# A nanobody against a Campylobacterales toxin

The target was a toxin from Campylobacterales, possibly a single domain of it.

Target sequence: MEFVYDKKKNQILFEQRGLTFEQAIEIIAEEGVLLDFQHPNTEEYPNQKIMVISIDHYPHCIPYVMDGEKFILKTIFKDRRFKYLLEETDED

Starting nanobody, numbered sequentially along the chain: EVQLVESGGGLVQAGGSLRLSCAASGSISNILNTGWYRQAPGKQRVVVASINNIGYITYSNSVKGRFTISRDNAKNTVYLQMNSLKPEDTAVYYCWLRLSVRTKYWGQGTQVTVSS

Predicted starting complex, target first:
Amino acid sequence: MEFVYDKKKNQILFEQRGLTFEQAIEIIAEEGVLLDFQHPNTEEYPNQKIMVISIDHYPHCIPYVMDGEKFILKTIFKDRRFKYLLEETDED
Amino acid sequence: EVQLVESGGGLVQAGGSLRLSCAASGSISNILNTGWYRQAPGKQRVVVASINNIGYITYSNSVKGRFTISRDNAKNTVYLQMNSLKPEDTAVYYCWLRLSVRTKYWGQGTQVTVSS
């Protein structure tokens, strides 16, 4: 099982947003993902899924596609709509 | 409320195998991450293996290649298959289950003793 990403995109993410795929991968591995769901536009992105993780106590979305056992990460962006996932406690 | 019950521990000779089970009961909808810790006598609790909700698996270097973690979502059960056991694997093994950023449950632990 492997994470893959475009090195040029990674550099752009760092320059523009202060984010790297390596940072995101570490969080995915050590903490798990808050959500993992199919991209809502299944006509345009039929094979793309979205992970939500917490980076610096803020929700971030990571669109990705699967290629065998490889997770091909596309980008990383903040999304305040998922803030509720960081505020949950013992609720089942 | 969620309760975790570990089973499958015991005494085994070096080179042997054990399979640990961790059954989760209660109101369980989404398991974000789950795995196993162990604590040897007089030592700190350390990570053994984990598996998250996208199927990503981690192992500590000390168990990689010998232990296999798996989960059965229909039964809300996590397994740890332990092969080629060594005396240094002797510990209490705890399963854990994360349901949210802040909600994590631990079991009571199961003793694994590996004799030389």

All structures and effects on binding below came from computer predictions, and none was measured.

## Step 1: Asn33Thr

The binder's Asn33, in CDR1, lay against target Glu31 and Gly32. For predicted binding, Asn33Thr was beneficial, and it entered the working design. Threonine touched target Glu30 and Glu31 and hydrogen-bonded to the backbone of Glu30. Its short, branched side chain probably held the hydroxyl within reach of this helix end.

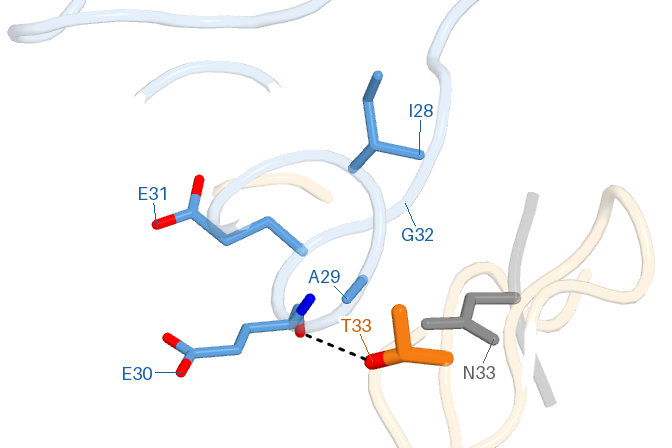
Asn33Thr near target Glu30, Glu31 and Gly32, with the old side chain gray, the new one orange and target residues blue. Here and below, any dashes link polar atoms that lie close in one sampled model; only those that persist from model to model count as bonds in the text.

## Step 2: Thr33Asn and Lys104Glu

The binder's Thr33, bonded to target Glu30, reverted to asparagine, while Lys104 in CDR3, which had no steady target contact, became glutamate. Predicted binding fell, and both mutations were dropped. The model could not place this variant reliably. Losing threonine probably contributed, and extra negative charge may not suit so acidic a target, but Lys104Glu was never tested alone.

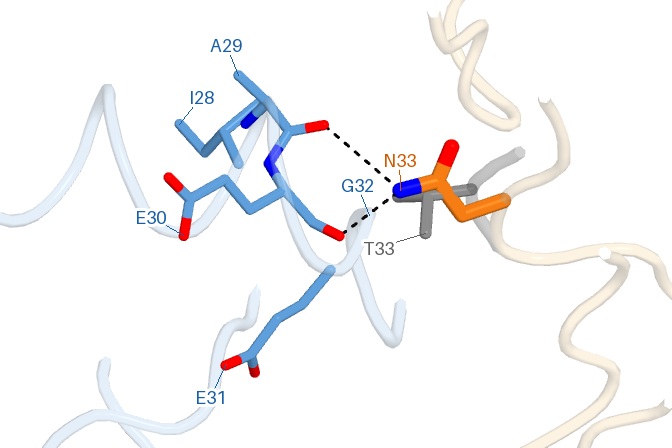
Thr33Asn near target Glu30, Glu31 and Gly32.

## Step 3: Ile54Ser

The binder's Ile54, in CDR2, rested on target Val33 and Phe71. Introduced into the working design, Ile54Ser greatly loosened predicted binding and was discarded. No dependable bound arrangement emerged. Small, polar serine presumably left this hydrophobic patch uncovered.

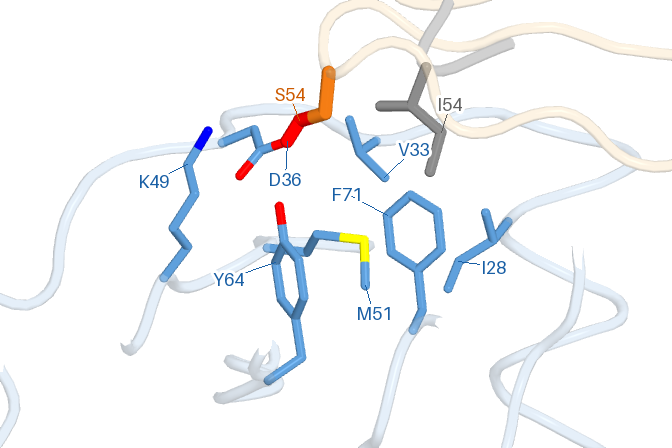
Ile54Ser near target Ile28, Val33 and Phe71.

## Step 4: Tyr56Met

The binder's Tyr56, also in CDR2, touched target Met1, Phe3 and Ala29. Tyr56Met amounted to a predicted improvement and was kept. Methionine touched the same residues, so the contacts alone did not explain the gain. A flexible, nonpolar chain may have fitted between them more comfortably than a rigid ring.

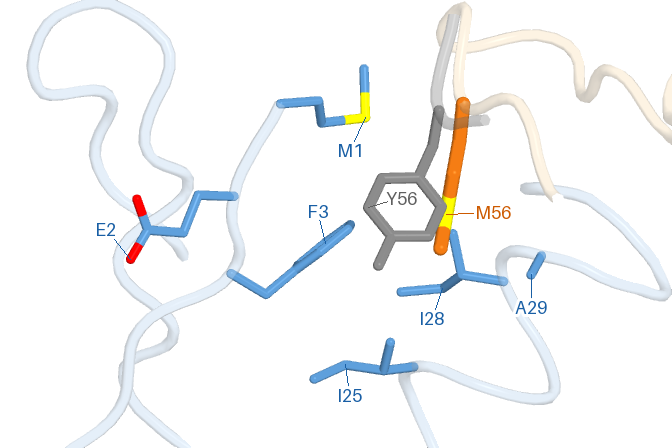
Tyr56Met near target Met1, Phe3 and Ala29.

## Step 5: Val101Leu

The binder's Val101, in CDR3, sat against target Leu34 and Leu86. Carrying Val101Leu, the binder was predicted to bind about as well as the working design, which retained valine. Leucine kept those contacts and also reached target Glu31 and Ser54. Valine apparently covered the hydrophobic spot already, and brushing polar neighbours added little.

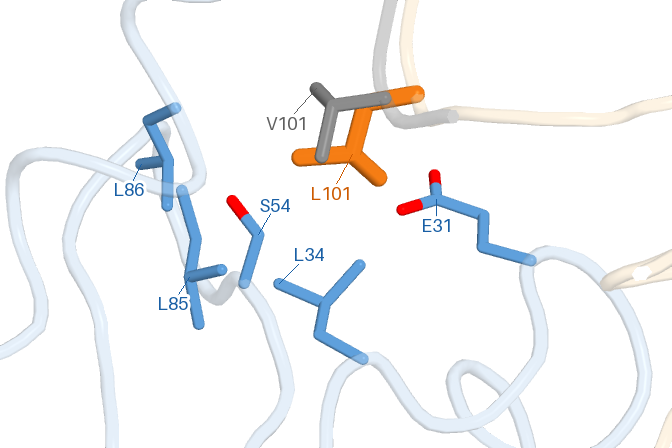
Val101Leu near target Glu31, Leu34, Ser54 and Leu86.

## Step 6: Leu32Tyr

The binder's Leu32, in CDR1, leaned on target Leu34. What Leu32Tyr did was reduce predicted binding, so leucine stayed. The variant's position on the target was uncertain. Tyrosine's larger ring and polar tip may have disrupted a snug contact between the leucines.

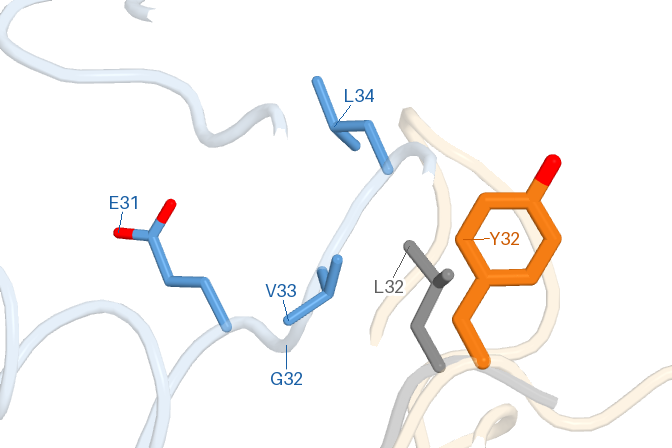
Leu32Tyr near target Val33 and Leu34.

## Step 7: Met56Phe

The binder's Met56 lay among target Met1, Phe3 and Ala29. For predicted binding, Met56Phe was harmful, and it was not kept. Phenylalanine met the same partners. Since it lacks tyrosine's hydroxyl and still fell short of methionine, the aromatic ring itself seemed the poorer fit.

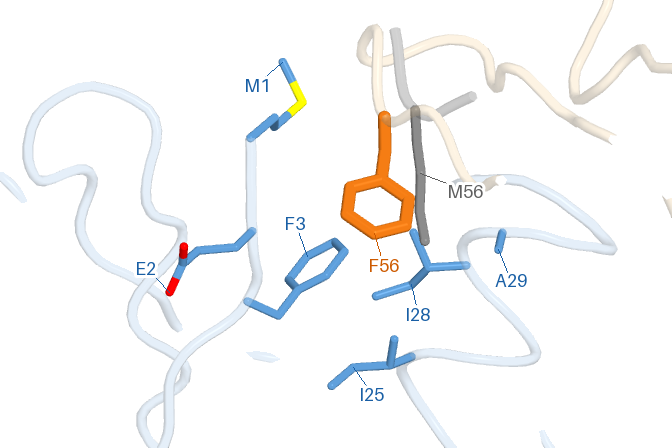
Met56Phe near target Met1, Phe3 and Ala29.

## Step 8: Thr33Arg

In the working design's model, the binder's Thr33 touched target Glu31. After Thr33Arg, predicted binding dropped sharply, and threonine was retained. The model found no convincing placement. Arginine might seem a natural partner for the nearby glutamates, but it was probably too long for a position so close to the target backbone.

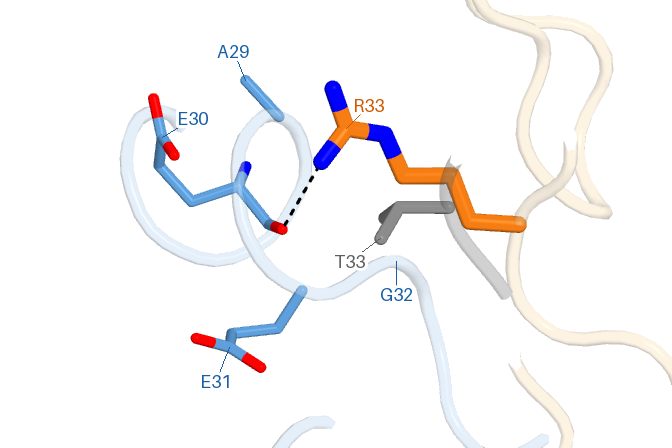
Thr33Arg near target Glu30, Glu31 and Gly32.

## Step 9: Ile54Trp

The binder's Ile54 contacted target Ile28, Val33 and Phe71. Built into the working design, Ile54Trp roughly preserved predicted binding and was not adopted. Tryptophan left Ile28, kept Val33 and Phe71, and spread onto target Met1, Phe3, Asp36, Met51 and Tyr64. Elsewhere, binder Asn52 gained contact with target Ala29, while binder Arg98 lost target Glu31. The patch apparently accepted a larger hydrophobic group without rewarding it.

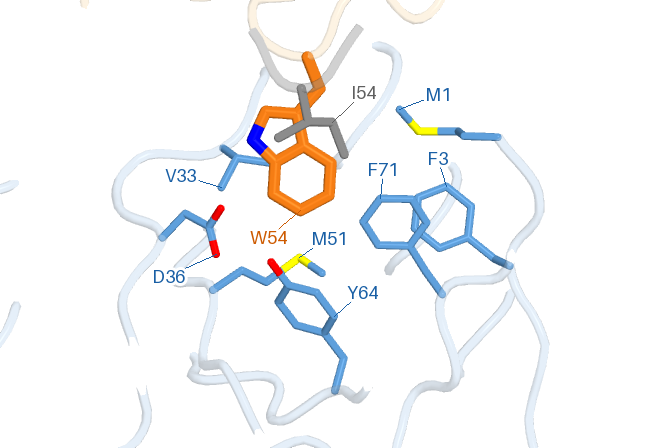
Ile54Trp near target Phe3, Val33, Met51, Tyr64 and Phe71.

## Step 10: Ile54Asp and Met56Tyr

These mutations replaced binder Ile54, on target Ile28, Val33 and Phe71, and binder Met56, on target Met1, Phe3 and Ala29. The pair was a large predicted setback and was rejected. No trustworthy complex was obtained. Aspartate was the likelier main cause, since earlier designs had docked with Tyr56 and burying a charge is costly, but this step could not separate the effects.

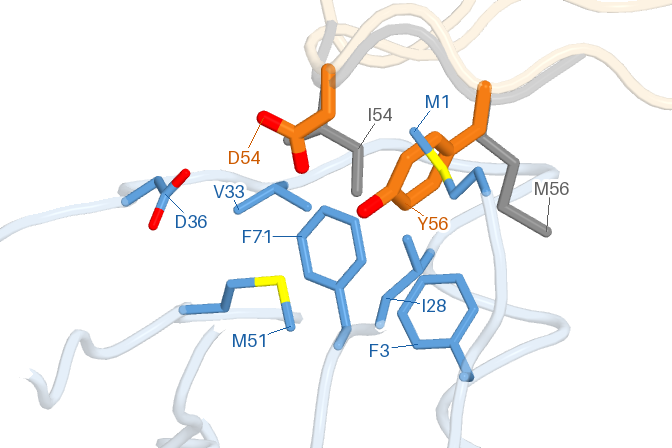
Ile54Asp and Met56Tyr, laid onto the earlier design's pose, near target Met1, Phe3, Val33 and Phe71.

## Step 11: Ser29Arg and Asn30Lys

Neither Ser29 nor Asn30, in the binder's CDR1, had a steady target contact. Carrying Ser29Arg and Asn30Lys, the binder was predicted to bind better, and it became the working design. Arg29 grazed target Glu91, and Lys30 hydrogen-bonded to the backbone of target Leu34. Long, positive side chains plausibly suited the target's acidic C-terminal tail, though neither mutation could be credited alone.

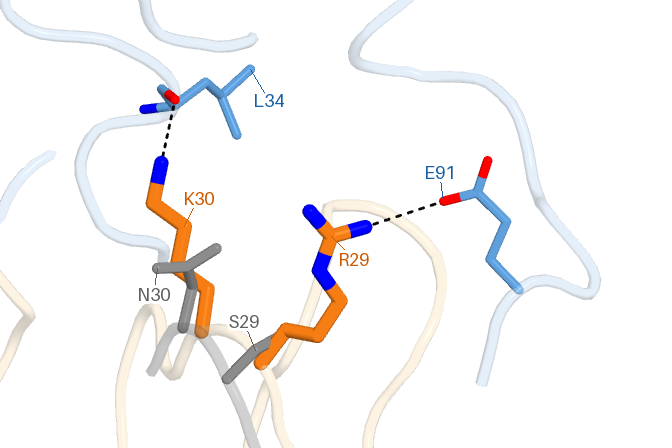
Ser29Arg and Asn30Lys near target Leu34 and Glu91.

## Step 12: Asn52Pro

The binder's Asn52, in CDR2, hydrogen-bonded to the backbone of target Ile28. Asn52Pro severely reduced predicted binding and was set aside. The binder could no longer be positioned with any certainty. Proline cannot donate a hydrogen bond, and its ring may also have distorted the loop bearing Ile54 and Met56.

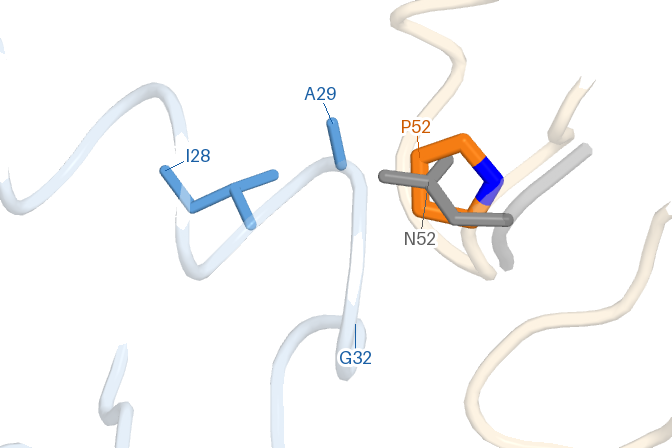
Asn52Pro near target Ile28, Ala29 and Gly32.

## Step 13: Leu99Ala

The binder's Leu99, in CDR3, made no lasting contact with the target. For predicted binding, Leu99Ala was beneficial, and it was carried forward. Alanine made no steady contact either, but other binder residues did: Lys30 formed a salt bridge with target Glu88, Thr103 touched target Asp90, and Tyr105 hydrogen-bonded to Asp90. Binder Arg102 lost its contact with Glu88. Removing bulk may have let CDR3 and the target's tail settle together differently.

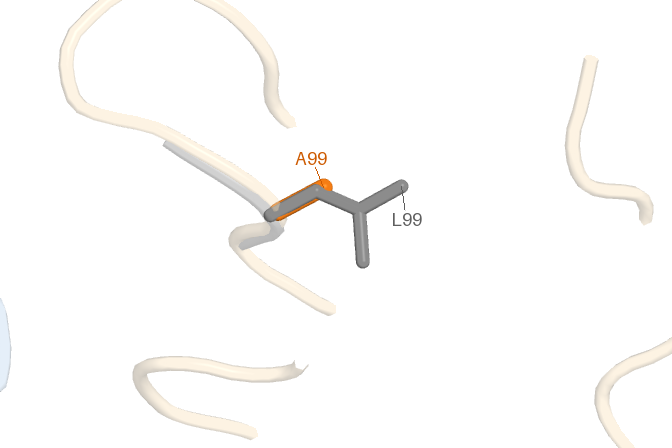
Leu99Ala, with no target residue close enough to be drawn.

## Step 14: Gly55Tyr

The binder's Gly55, in CDR2, only skimmed target Met1. After Gly55Tyr, predicted binding declined, so glycine remained. Tyrosine made no firmer contact with Met1, and the links to target Glu88 and Asp90 gained in the previous step disappeared. Glycine permits backbone angles that other residues resist, so replacing it may have altered the loop and shifted the binder.

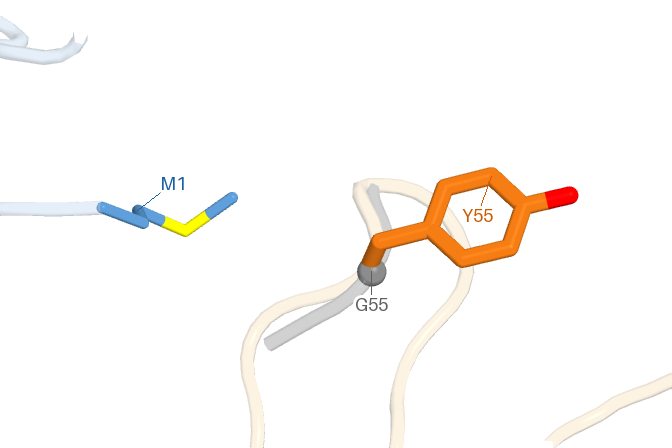
Gly55Tyr near target Met1.

## Step 15: Met56Leu

The binder's Met56 still touched target Met1, Phe3 and Ala29. Placed in the working design, Met56Leu loosened predicted binding and was dropped. Leucine kept those partners, but binder Thr33 lost its hydrogen bond to the backbone of target Glu30. With tyrosine and phenylalanine also inferior, the site seemed to prefer methionine's slim, unbranched shape.

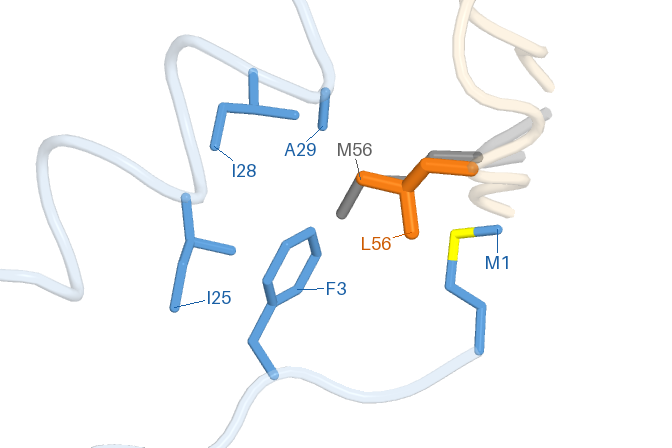
Met56Leu near target Met1, Phe3 and Ala29.

## Step 16: Arg29Tyr and Asn53Glu

The binder's Arg29 by now hydrogen-bonded to the backbone of target Asp90 and touched Asp92, while its Asn53, in CDR2, bonded to the backbone of target Val33. Together, Arg29Tyr and Asn53Glu were a major predicted setback, and neither was kept. The model gave no reliable complex. The pair removed a positive charge near the acidic tail and swapped a hydrogen-bond donor for a negative charge, and either could have been responsible.

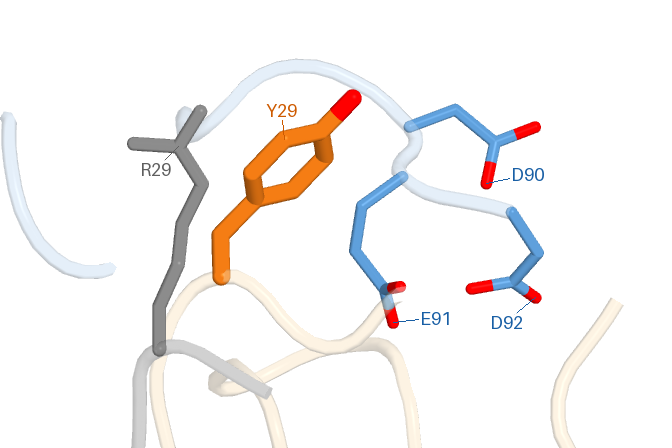
Arg29Tyr near target Asp90, Glu91 and Asp92.

## Step 17: Thr33Gln

The binder's Thr33 touched target Glu30 and hydrogen-bonded to the backbones of Glu30 and Gly32. Carrying Thr33Gln, the binder was predicted to bind less well, so threonine stayed. Glutamine bonded to the backbones of target Ala29 and Glu30 and touched Glu30 and Glu31. Binder Asn52 also gained target Gly32, and binder Met56 gained target Ile28. These contacts did not explain the decline, although ordering a longer, flexible side chain may have carried a cost.

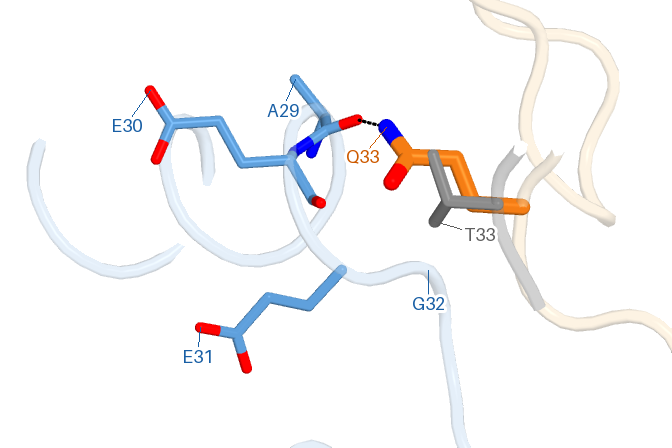
Thr33Gln near target Ala29, Glu30, Glu31 and Gly32.

## Step 18: Ser100Asn

The binder's Ser100, in CDR3, hydrogen-bonded to the backbone of target Glu88. Ser100Asn left predicted binding essentially as it was, and serine was retained. Asparagine gave up the bond and lay against target Glu88 and Thr89, while binder Leu32 regained contact with target Leu34. The gains and the loss may have balanced.

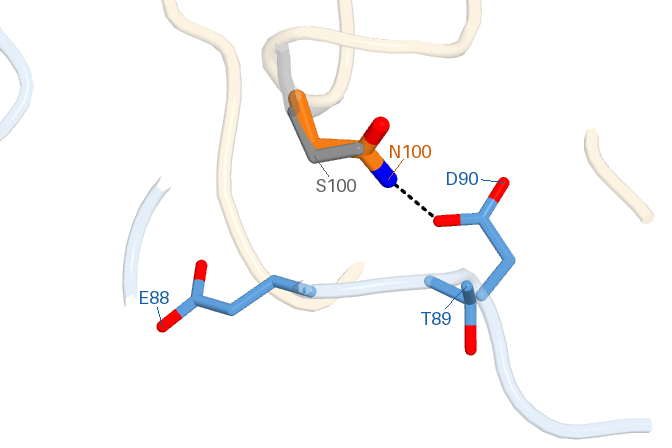
Ser100Asn near target Glu88, Thr89 and Asp90.

## The final design

The best design came from step 13 and carried Ser29Arg, Asn30Lys, Asn33Thr, Tyr56Met and Leu99Ala. It was predicted to bind far better than the starting nanobody, with moderate confidence in the modelled interface.

Final sequence: EVQLVESGGGLVQAGGSLRLSCAASGSIRKILTTGWYRQAPGKQRVVVASINNIGMITYSNSVKGRFTISRDNAKNTVYLQMNSLKPEDTAVYYCWLRASVRTKYWGQGTQVTVSS

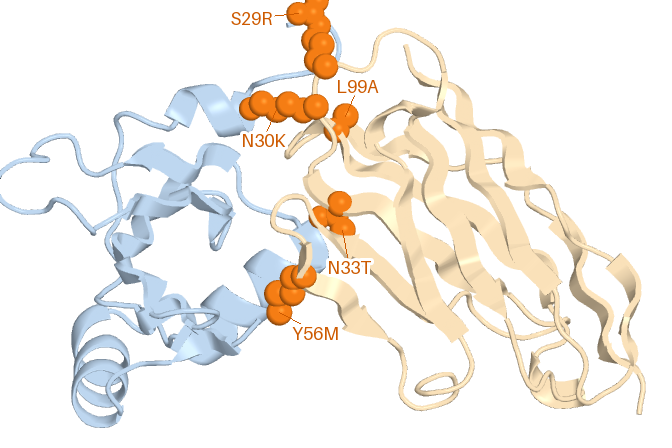
The whole final complex, with the target pale blue, the binder pale orange and the side chains that differ from the start as orange spheres.

## What this target wants from a binder

The predictions favored hydrophobic side chains over the target's Met1, Phe3, Ile28, Ala29, Val33 and Phe71. Binder position 54 accepted isoleucine or tryptophan, while position 56 did best with methionine. Against target Leu34 and Leu86, valine or leucine served at binder position 101.

Along the target backbone from Ile28 to Val33, the models favored compact hydrogen-bond donors: binder Thr33, Asn52 and probably Asn53. The acidic tail, from target Glu87 to Asp92, was met by binder Arg29, Lys30 and Arg102, with hydrogen bonds from Ser100 and Tyr105. Alanine at binder position 99 appeared to help indirectly.

The predictions argued against small polar or acidic residues at binder position 54, rings or leucine at 56, longer side chains at 33, proline at 52, and tyrosine at 32 or 55. Added negative charge also looked unfavorable, though it was only tried alongside other mutations.